Tuning a nanobody against UPF0102 protein E2O90_08410

The target, UPF0102 protein E2O90_08410 from Alphaproteobacteria: MTGRGTHGDRRRQARGRGRRAEALAALFLVCKGYRIVERSFRTRGGEIDIVALRGKTLAMVEVKYRARKADAAWSITPAQRRRIALCARGFIAAHPRFAGHYIRFDAVLMAPWRPPTHLRDAWRC

The starting binder, a 123-residue nanobody: QVQLQESGGGLVQAGGSLRVSCAASGRISSNSVWAWFRQAPGKEREFLAAMVGFEIMGYGDSVRGRFTISRDYAKNSVDLQLDGLRPEDTAVYYCAAVPVPGRSRGDRYGLYWGQGTQVTVSS

Structure prediction before any mutation:
């Protein structure tokens, strides 16, 4: 037996690893002075893993966990960036108190046995 | 509601070992991420190790190969074995726990920190 599950099983395992990485990323951001405003914010068009606040900046954080950090960085595709940007607009519409805040798109890259890497301003939309 | 308490800190000579433990005073989700950090005076809090269940999520670069994170389910604790200690390892050691979001919204919040335990390594 190769140990591979069905397609549905692999997706569940990947989602579980992503949620664990998200939790660790939240701790890491708090240590850097961020307040966690929301985790796993979803709209019909996408999801933001973490919305974090420091000062007047809302960071829309994508968390990636891969075997190597380089692989994690490559996994944030242009299509995903567009979906996150749409989702961020939905977040602001749902939370108008943040309308005057700056929006920044960040990444937290993670790999087994390595510390997280927080990339501030990882892309522009 | 949930409180984390570190223990096992103290004074040790360089090259020595200590085991620090983090116990929860209440119920915390079995799928929570547990992590250890440290903070030396005048420095930022540094990531050391993290795990969930029996899976190790990572180690800090400065401690890889010397520190080992583990879970003691009988004591409901997460331990960090500190081996090969050096004077630069002197710091307050903090544990933290974060619920991993599941199907319940109650798992989305709650960042739990301990009070810290002092580890001092003499030359």
């Amino acid at each position: 037996m190769t140990g591979r599950g069905t397609h549905g099983d692999r997706r569940r395992q990947a989602r579980g690893r992503g949620r664990r990485a998200e939790a660790l990323a939240a701790l890491f951001l708090v240590c850097k002075g961020y307040r966690i405003v929301e985790r796993s914010f979803r709209t019909r068009g996408g999801e933001i893993d973490i919305v974090a606040l420091r000062g007047k900046t809302l960071a829309m954080v994508e968390v990636k966990y891969r075997a190597r950090k380089a692989d994690a960085a490559w996994s944030i595709t242009p299509a995903q960036r567009r979906r996150i940007a749409l989702c961020a607009r939905g977040f602001i519409a749902a939370h108008p108190r943040f309308a005057g805040h700056y929006i920044r798109f960040d990444a937290v890259l993670m790999a087994p046995w390595r510390p997280p890497t927080h990339l501030r301003d990882a892309w522009r939309c | 509601q949930v409180q984390l308490q570190e223990s096992g800190g103290g004074l040790v000579q360089a090259g020595g070992s200590l085991r620090v433990s983090c116990a929860a005073s209440g119920r915390i989700s079995s799928n929570s991420v547990w992590a250890w950090f440290r903070q030396a005076p005048g420095k930022e809090r540094e990531f050391l190790a993290a795990m969930v269940g029996f899976e190790i999520m990572g180690y800090g670069d400065s401690v890889r190969g010397r520190f080992t994170i583990s879970r003691d389910y009988a004591k409901n604790s997460v331990d960090l074995q500190l081996d090969g200690l050096r004077p630069e390892d002197t710091a307050v050691y903090y544990c933290a726990a974060v619920p991993v979001p599941g199907r319940s919204r109650g798992d989305r919040y709650g960042l739990y920190w301990g009070q810290g335990t002092q580890v001092t390594v003499s030359s």

The site centers on a target helix running through R19, R20, A23, L24, L27 and C31. Beside it lie a strand carrying E38 and R39 and a loop spanning W113 to P116. The nanobody covers this surface with its three binding loops (CDR1, CDR2 and CDR3) and part of its framework. Numbering is sequential along each chain, with no antibody scheme applied.

Every structure here is a model, and every verdict on binding is a prediction computed from it, not a measurement. Each step is compared with the parent sequence, meaning the best design so far.

Step 1. Changing V to L at position 98, in CDR3, is predicted to be deleterious. The parent's valine rests against target A23 and L27, whereas the leucine variant cannot be placed reliably on the target. A longer side chain may not fit so close to the helix.

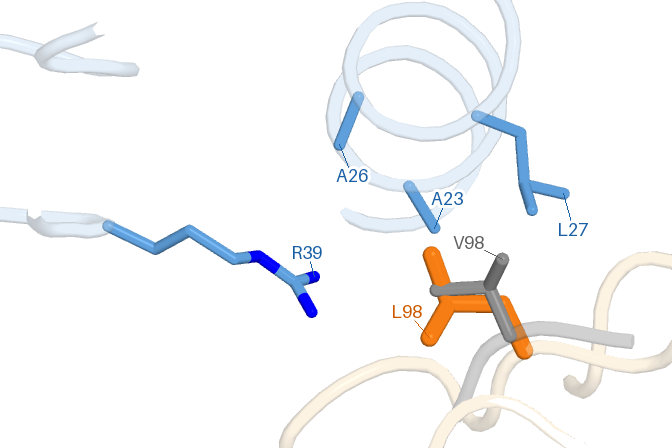
V to L at position 98 near target A23, A26, L27 and R39, with the old side chain gray, the new one orange and target residues blue, as in all close-ups. Dashes in these pictures mark polar contacts in a single prediction; the text follows the consensus of the predictions, so the two can differ.

Step 2. For L to V at position 111, also in CDR3, the prediction is deleterious. Leucine makes nonpolar contact with target L27 and V30, and with valine the binding mode becomes uncertain. The shorter side chain may fail to reach the helix.

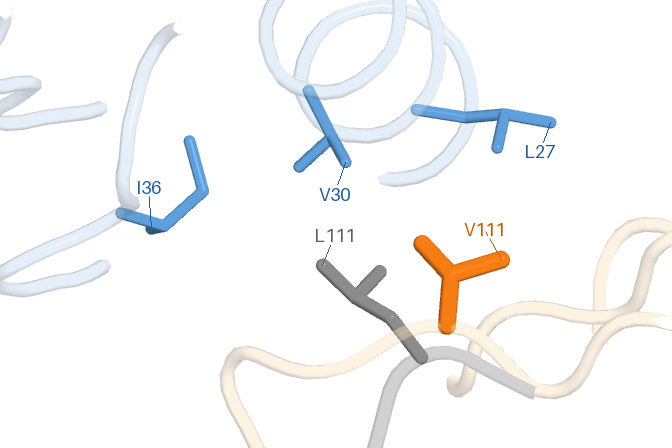
L to V at position 111, with target L27, V30 and I36.

Step 3. P to N at position 99 is predicted to be deleterious. The backbone of this CDR3 proline hydrogen-bonds to target R39, and the asparagine variant yields no trustworthy complex. Proline's ring restricts the backbone, so it plausibly holds the loop in a useful shape.

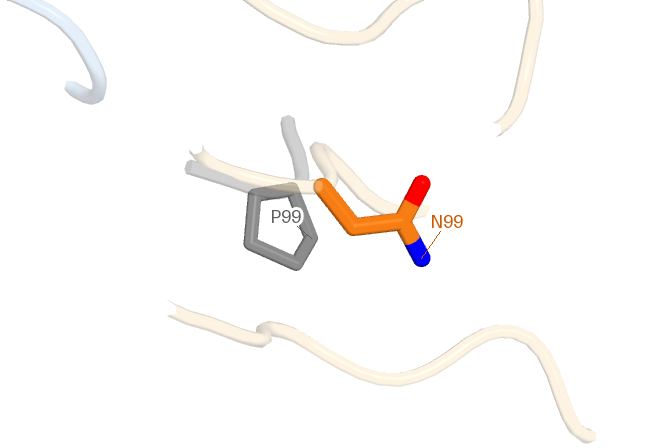
P to N at position 99, with no target residue near enough to draw.

Step 4. Replacing I with V at position 56, in CDR2, is predicted to be neutral. Both side chains lie against target W113, so the extra carbon of isoleucine appears unnecessary. The parent sequence stays.

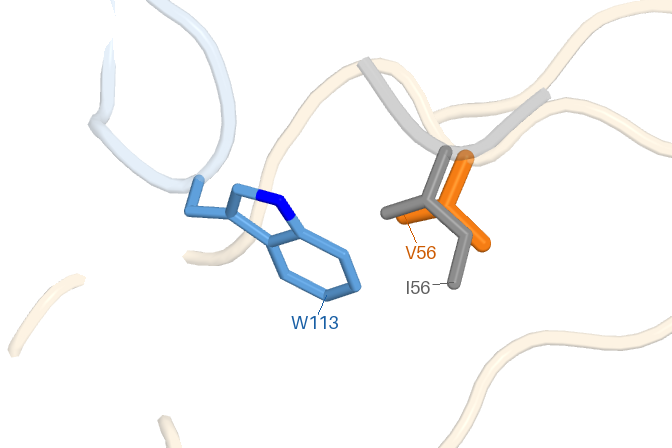
I to V at position 56, beside target W113.

Step 5. D to L at position 107, in CDR3, comes out neutral in the prediction. Aspartate only grazes target R39, and leucine finds no lasting partner. Binder M57 loses its backbone hydrogen bond to target W113, and binder R108 its salt bridge to target E38, with no evident net cost. The substitution is not kept.

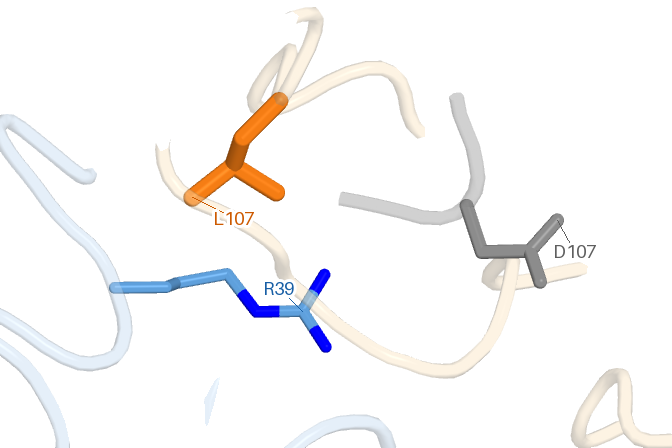
D to L at position 107 near target R39, with the old binder superimposed on the new pose.

Step 6. The substitution of V to I at position 33, in CDR1, is predicted to be deleterious. Valine nestles among target R20, A23 and L24, while isoleucine leaves the model without a dependable placement. As at position 98, there seems to be little spare room against the helix.

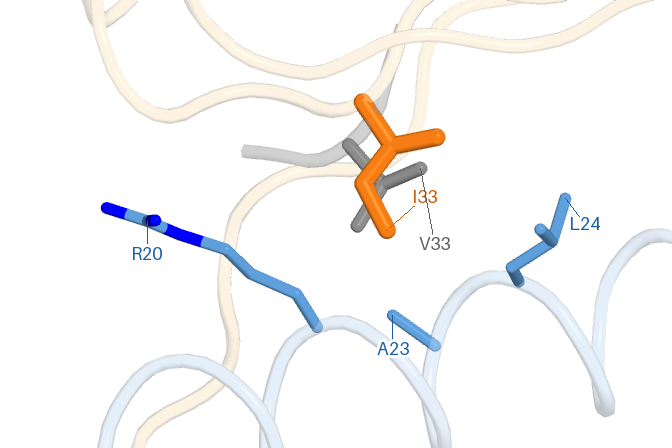
V to I at position 33, facing target R20, A23 and L24.

Step 7. With G to I at position 58, in CDR2, the predicted effect is deleterious. Glycine just brushes target W113 and R114, and the isoleucine variant has no convincing docked arrangement. A branched side chain could crowd the target loop or strain the binder's backbone.

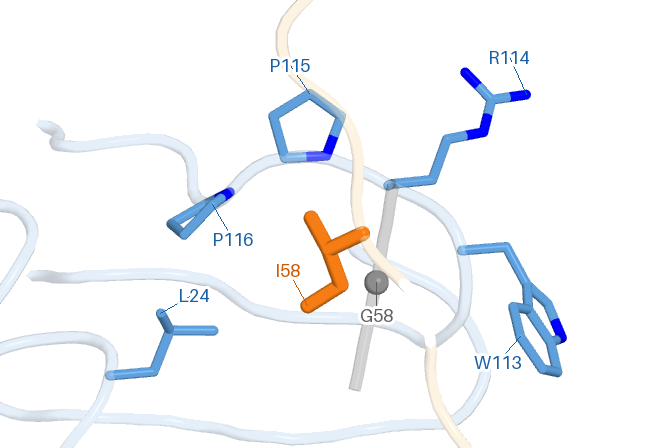
G to I at position 58, with target L24 and W113 to P116.

Step 8. P to R at position 101, in CDR3, is predicted to be strongly beneficial. Proline lies against target R39 and hydrogen-bonds through its backbone to target R19. Arginine gives up these contacts and brings a positive charge near R19, which hardly explains a gain. However, binder V100 acquires a backbone hydrogen bond to target R39, so removing the proline may let the loop settle better. This variant becomes the parent sequence.

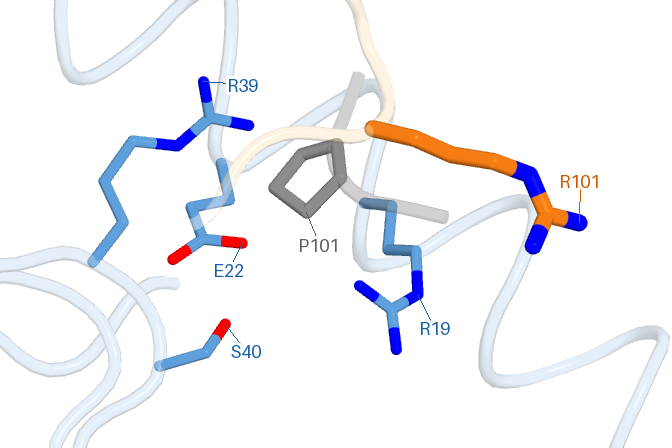
P to R at position 101, with target R19, E22, R39 and S40.

Step 9. A neutral result is predicted for L to I at position 111. In the current parent, leucine contacts target L27, and isoleucine touches both A26 and L27. Together with step 2, this suggests that enough nonpolar bulk matters more here than exact branching. Leucine stays.

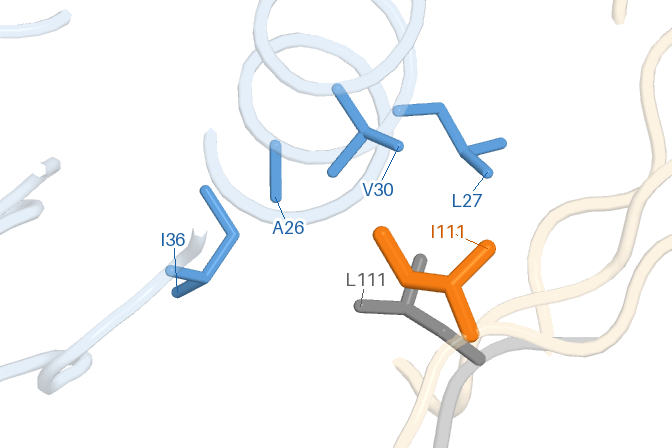
L to I at position 111, with target A26, L27, V30 and I36.

Step 10. Made together, G to K at position 53 and V to T at position 98 are predicted to be beneficial. Neither residue at CDR2 position 53 engages the target consistently. Threonine, unlike the leucine of step 1, is close to valine in size and shape, and it preserves the contacts with target A23 and L27. Binder D107 also comes to rest on target R35. Neither substitution can be credited alone, and both enter the parent sequence.

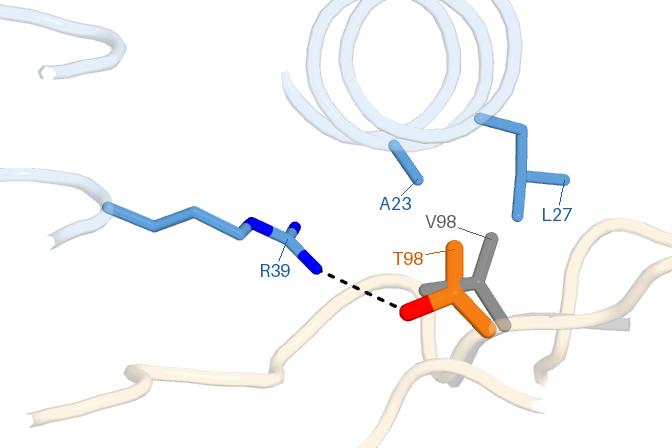
V to T at position 98, with target A23, L27 and R39.

Step 11. G to M at position 102, in CDR3, is predicted to be neutral. Methionine lies against target R39, which glycine only skims. Meanwhile binder D107 leaves target R35, and binder K53 nears the similarly charged target R20. These shifts may offset the added packing, and the parent is unchanged.

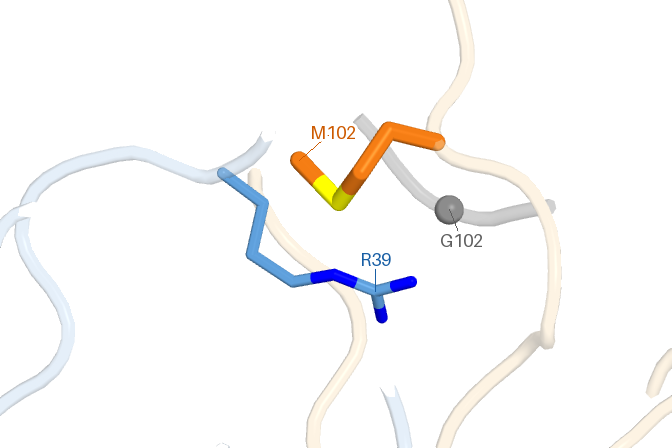
G to M at position 102, beside target R39.

Step 12. Combining P to D at position 99 with R to D at position 103, both in CDR3, is predicted to be strongly deleterious. Position 99 loses its backbone hydrogen bond to target R39. Binder R103 hydrogen-bonds to the backbone of target S40 and sits near target R42, but aspartate holds on to neither. The hydrogen bonds from binder V100 to target R39 and binder M57 to target W113 also vanish, as does binder D107's contact with target R35. Acidic residues might seem suited to this arginine-rich surface, yet neither forms a salt bridge. Step 3 makes the lost proline a suspect, though the two effects are not separated.

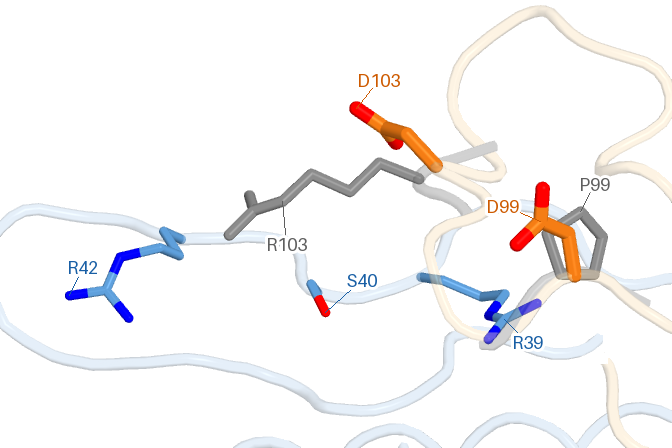
P to D at position 99 and R to D at position 103, with target R39, S40 and R42.

Step 13. For R to Y at position 108, in CDR3, the predicted effect is neutral. This arginine has no stable target partner in the current parent. Tyrosine packs against target R35, while framework F47 loses touch with target L24. The exchange brings no clear advantage and is not retained.

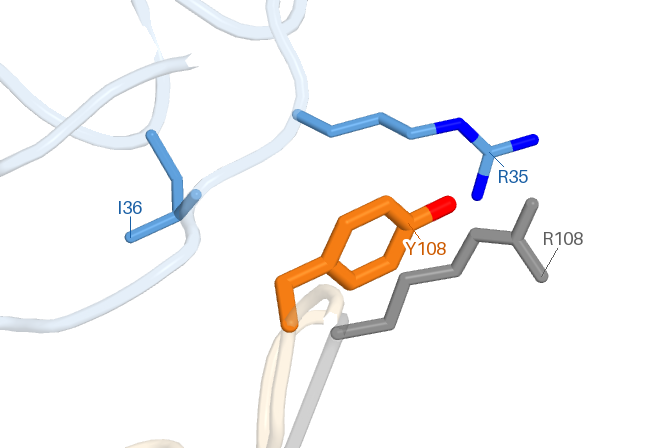
R to Y at position 108, with target R35 and I36.

Step 14. R to G at position 103 is predicted to be neutral. Glycine drops both the hydrogen bond to target S40 and the like-charge approach to target R42, and binder D107 parts from target R35. The arginine thus seems dispensable, which adds to the suspicion about position 99 in step 12, although glycine does not test the effect of an acid. The parent keeps R103.

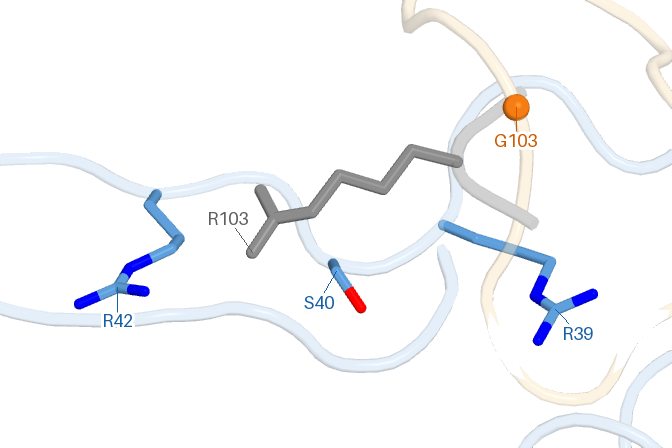
R to G at position 103, with target R39, S40 and R42.

Step 15. Changing Y to F at position 59, in CDR2, is predicted to be beneficial. Both rings pack against target W113, but phenylalanine also makes a backbone-to-backbone hydrogen bond with target R114. Binder M57 gains contact with target Y65, and binder R64 with target W113. In exchange, binder F47 and M57 leave target L24, binder F37 leaves target L27, and binder K53 nears target R20. Losing the hydroxyl may let this segment sit closer to the target loop. F59 joins the parent sequence.

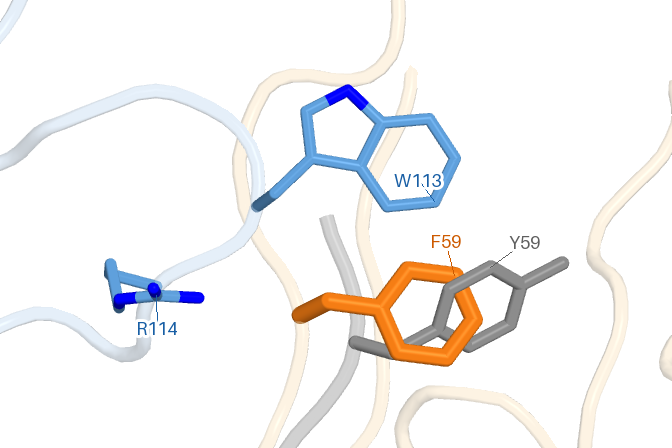
Y to F at position 59, with target W113 and R114.

Step 16. E to I at position 55, in CDR2, is predicted to be neutral. Glutamate forms a salt bridge with target R20, whereas isoleucine scarcely reaches it, and binder D107 again separates from target R35. The charge pair apparently contributes little, perhaps because water competes for it. The parent sequence stands.

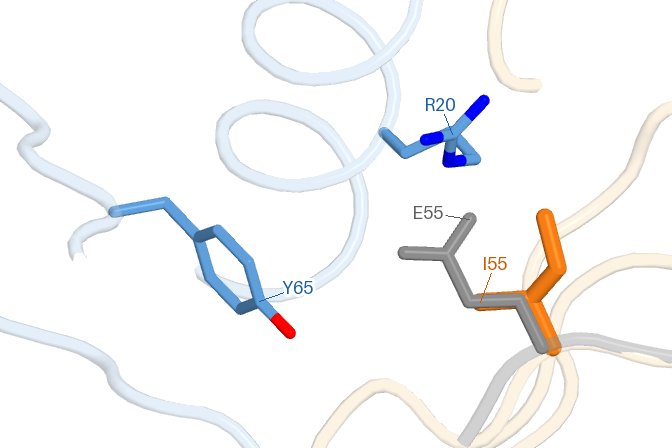
E to I at position 55, with target R20 and Y65.

The best design comes from step 15 and carries G to K at position 53, Y to F at position 59, V to T at position 98 and P to R at position 101. Its interface is modeled with confidence, and it is predicted to bind far better than the starting nanobody.

Its sequence: QVQLQESGGGLVQAGGSLRVSCAASGRISSNSVWAWFRQAPGKEREFLAAMVKFEIMGFGDSVRGRFTISRDYAKNSVDLQLDGLRPEDTAVYYCAATPVRGRSRGDRYGLYWGQGTQVTVSS

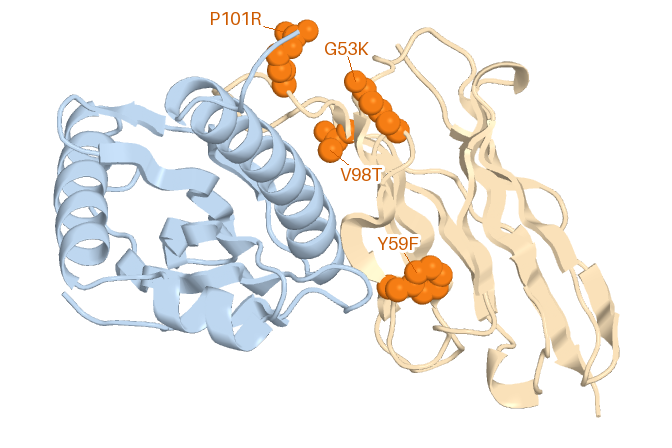
The whole final complex, with the target pale blue, the binder pale orange and side chains that differ from the start as orange spheres.

Against the target helix, the predictions favor a snug, mostly nonpolar surface. Binder positions 33 and 98 suit compact branched residues, V at 33 and V or T at 98, while position 111 prefers L or I. Framework F37, F47 and W113 extend this surface over target F28, V30, C31, P115 and P116.

At the target's W113 loop, the predictions favor I or V at binder position 56, glycine at 58 and phenylalanine over tyrosine at 59. Near target R39, they favor proline at 99 and arginine over proline at 101, with the backbone of binder V100 supplying a hydrogen bond.

The changes to avoid, by these predictions, are extra bulk at 33, 58 or 98, a shorter side chain at 111 and replacement of P99. Charge pairing is a poor guide on this basic surface: the modeled salt bridges appear expendable, and the variant with two added aspartates is predicted to bind much worse.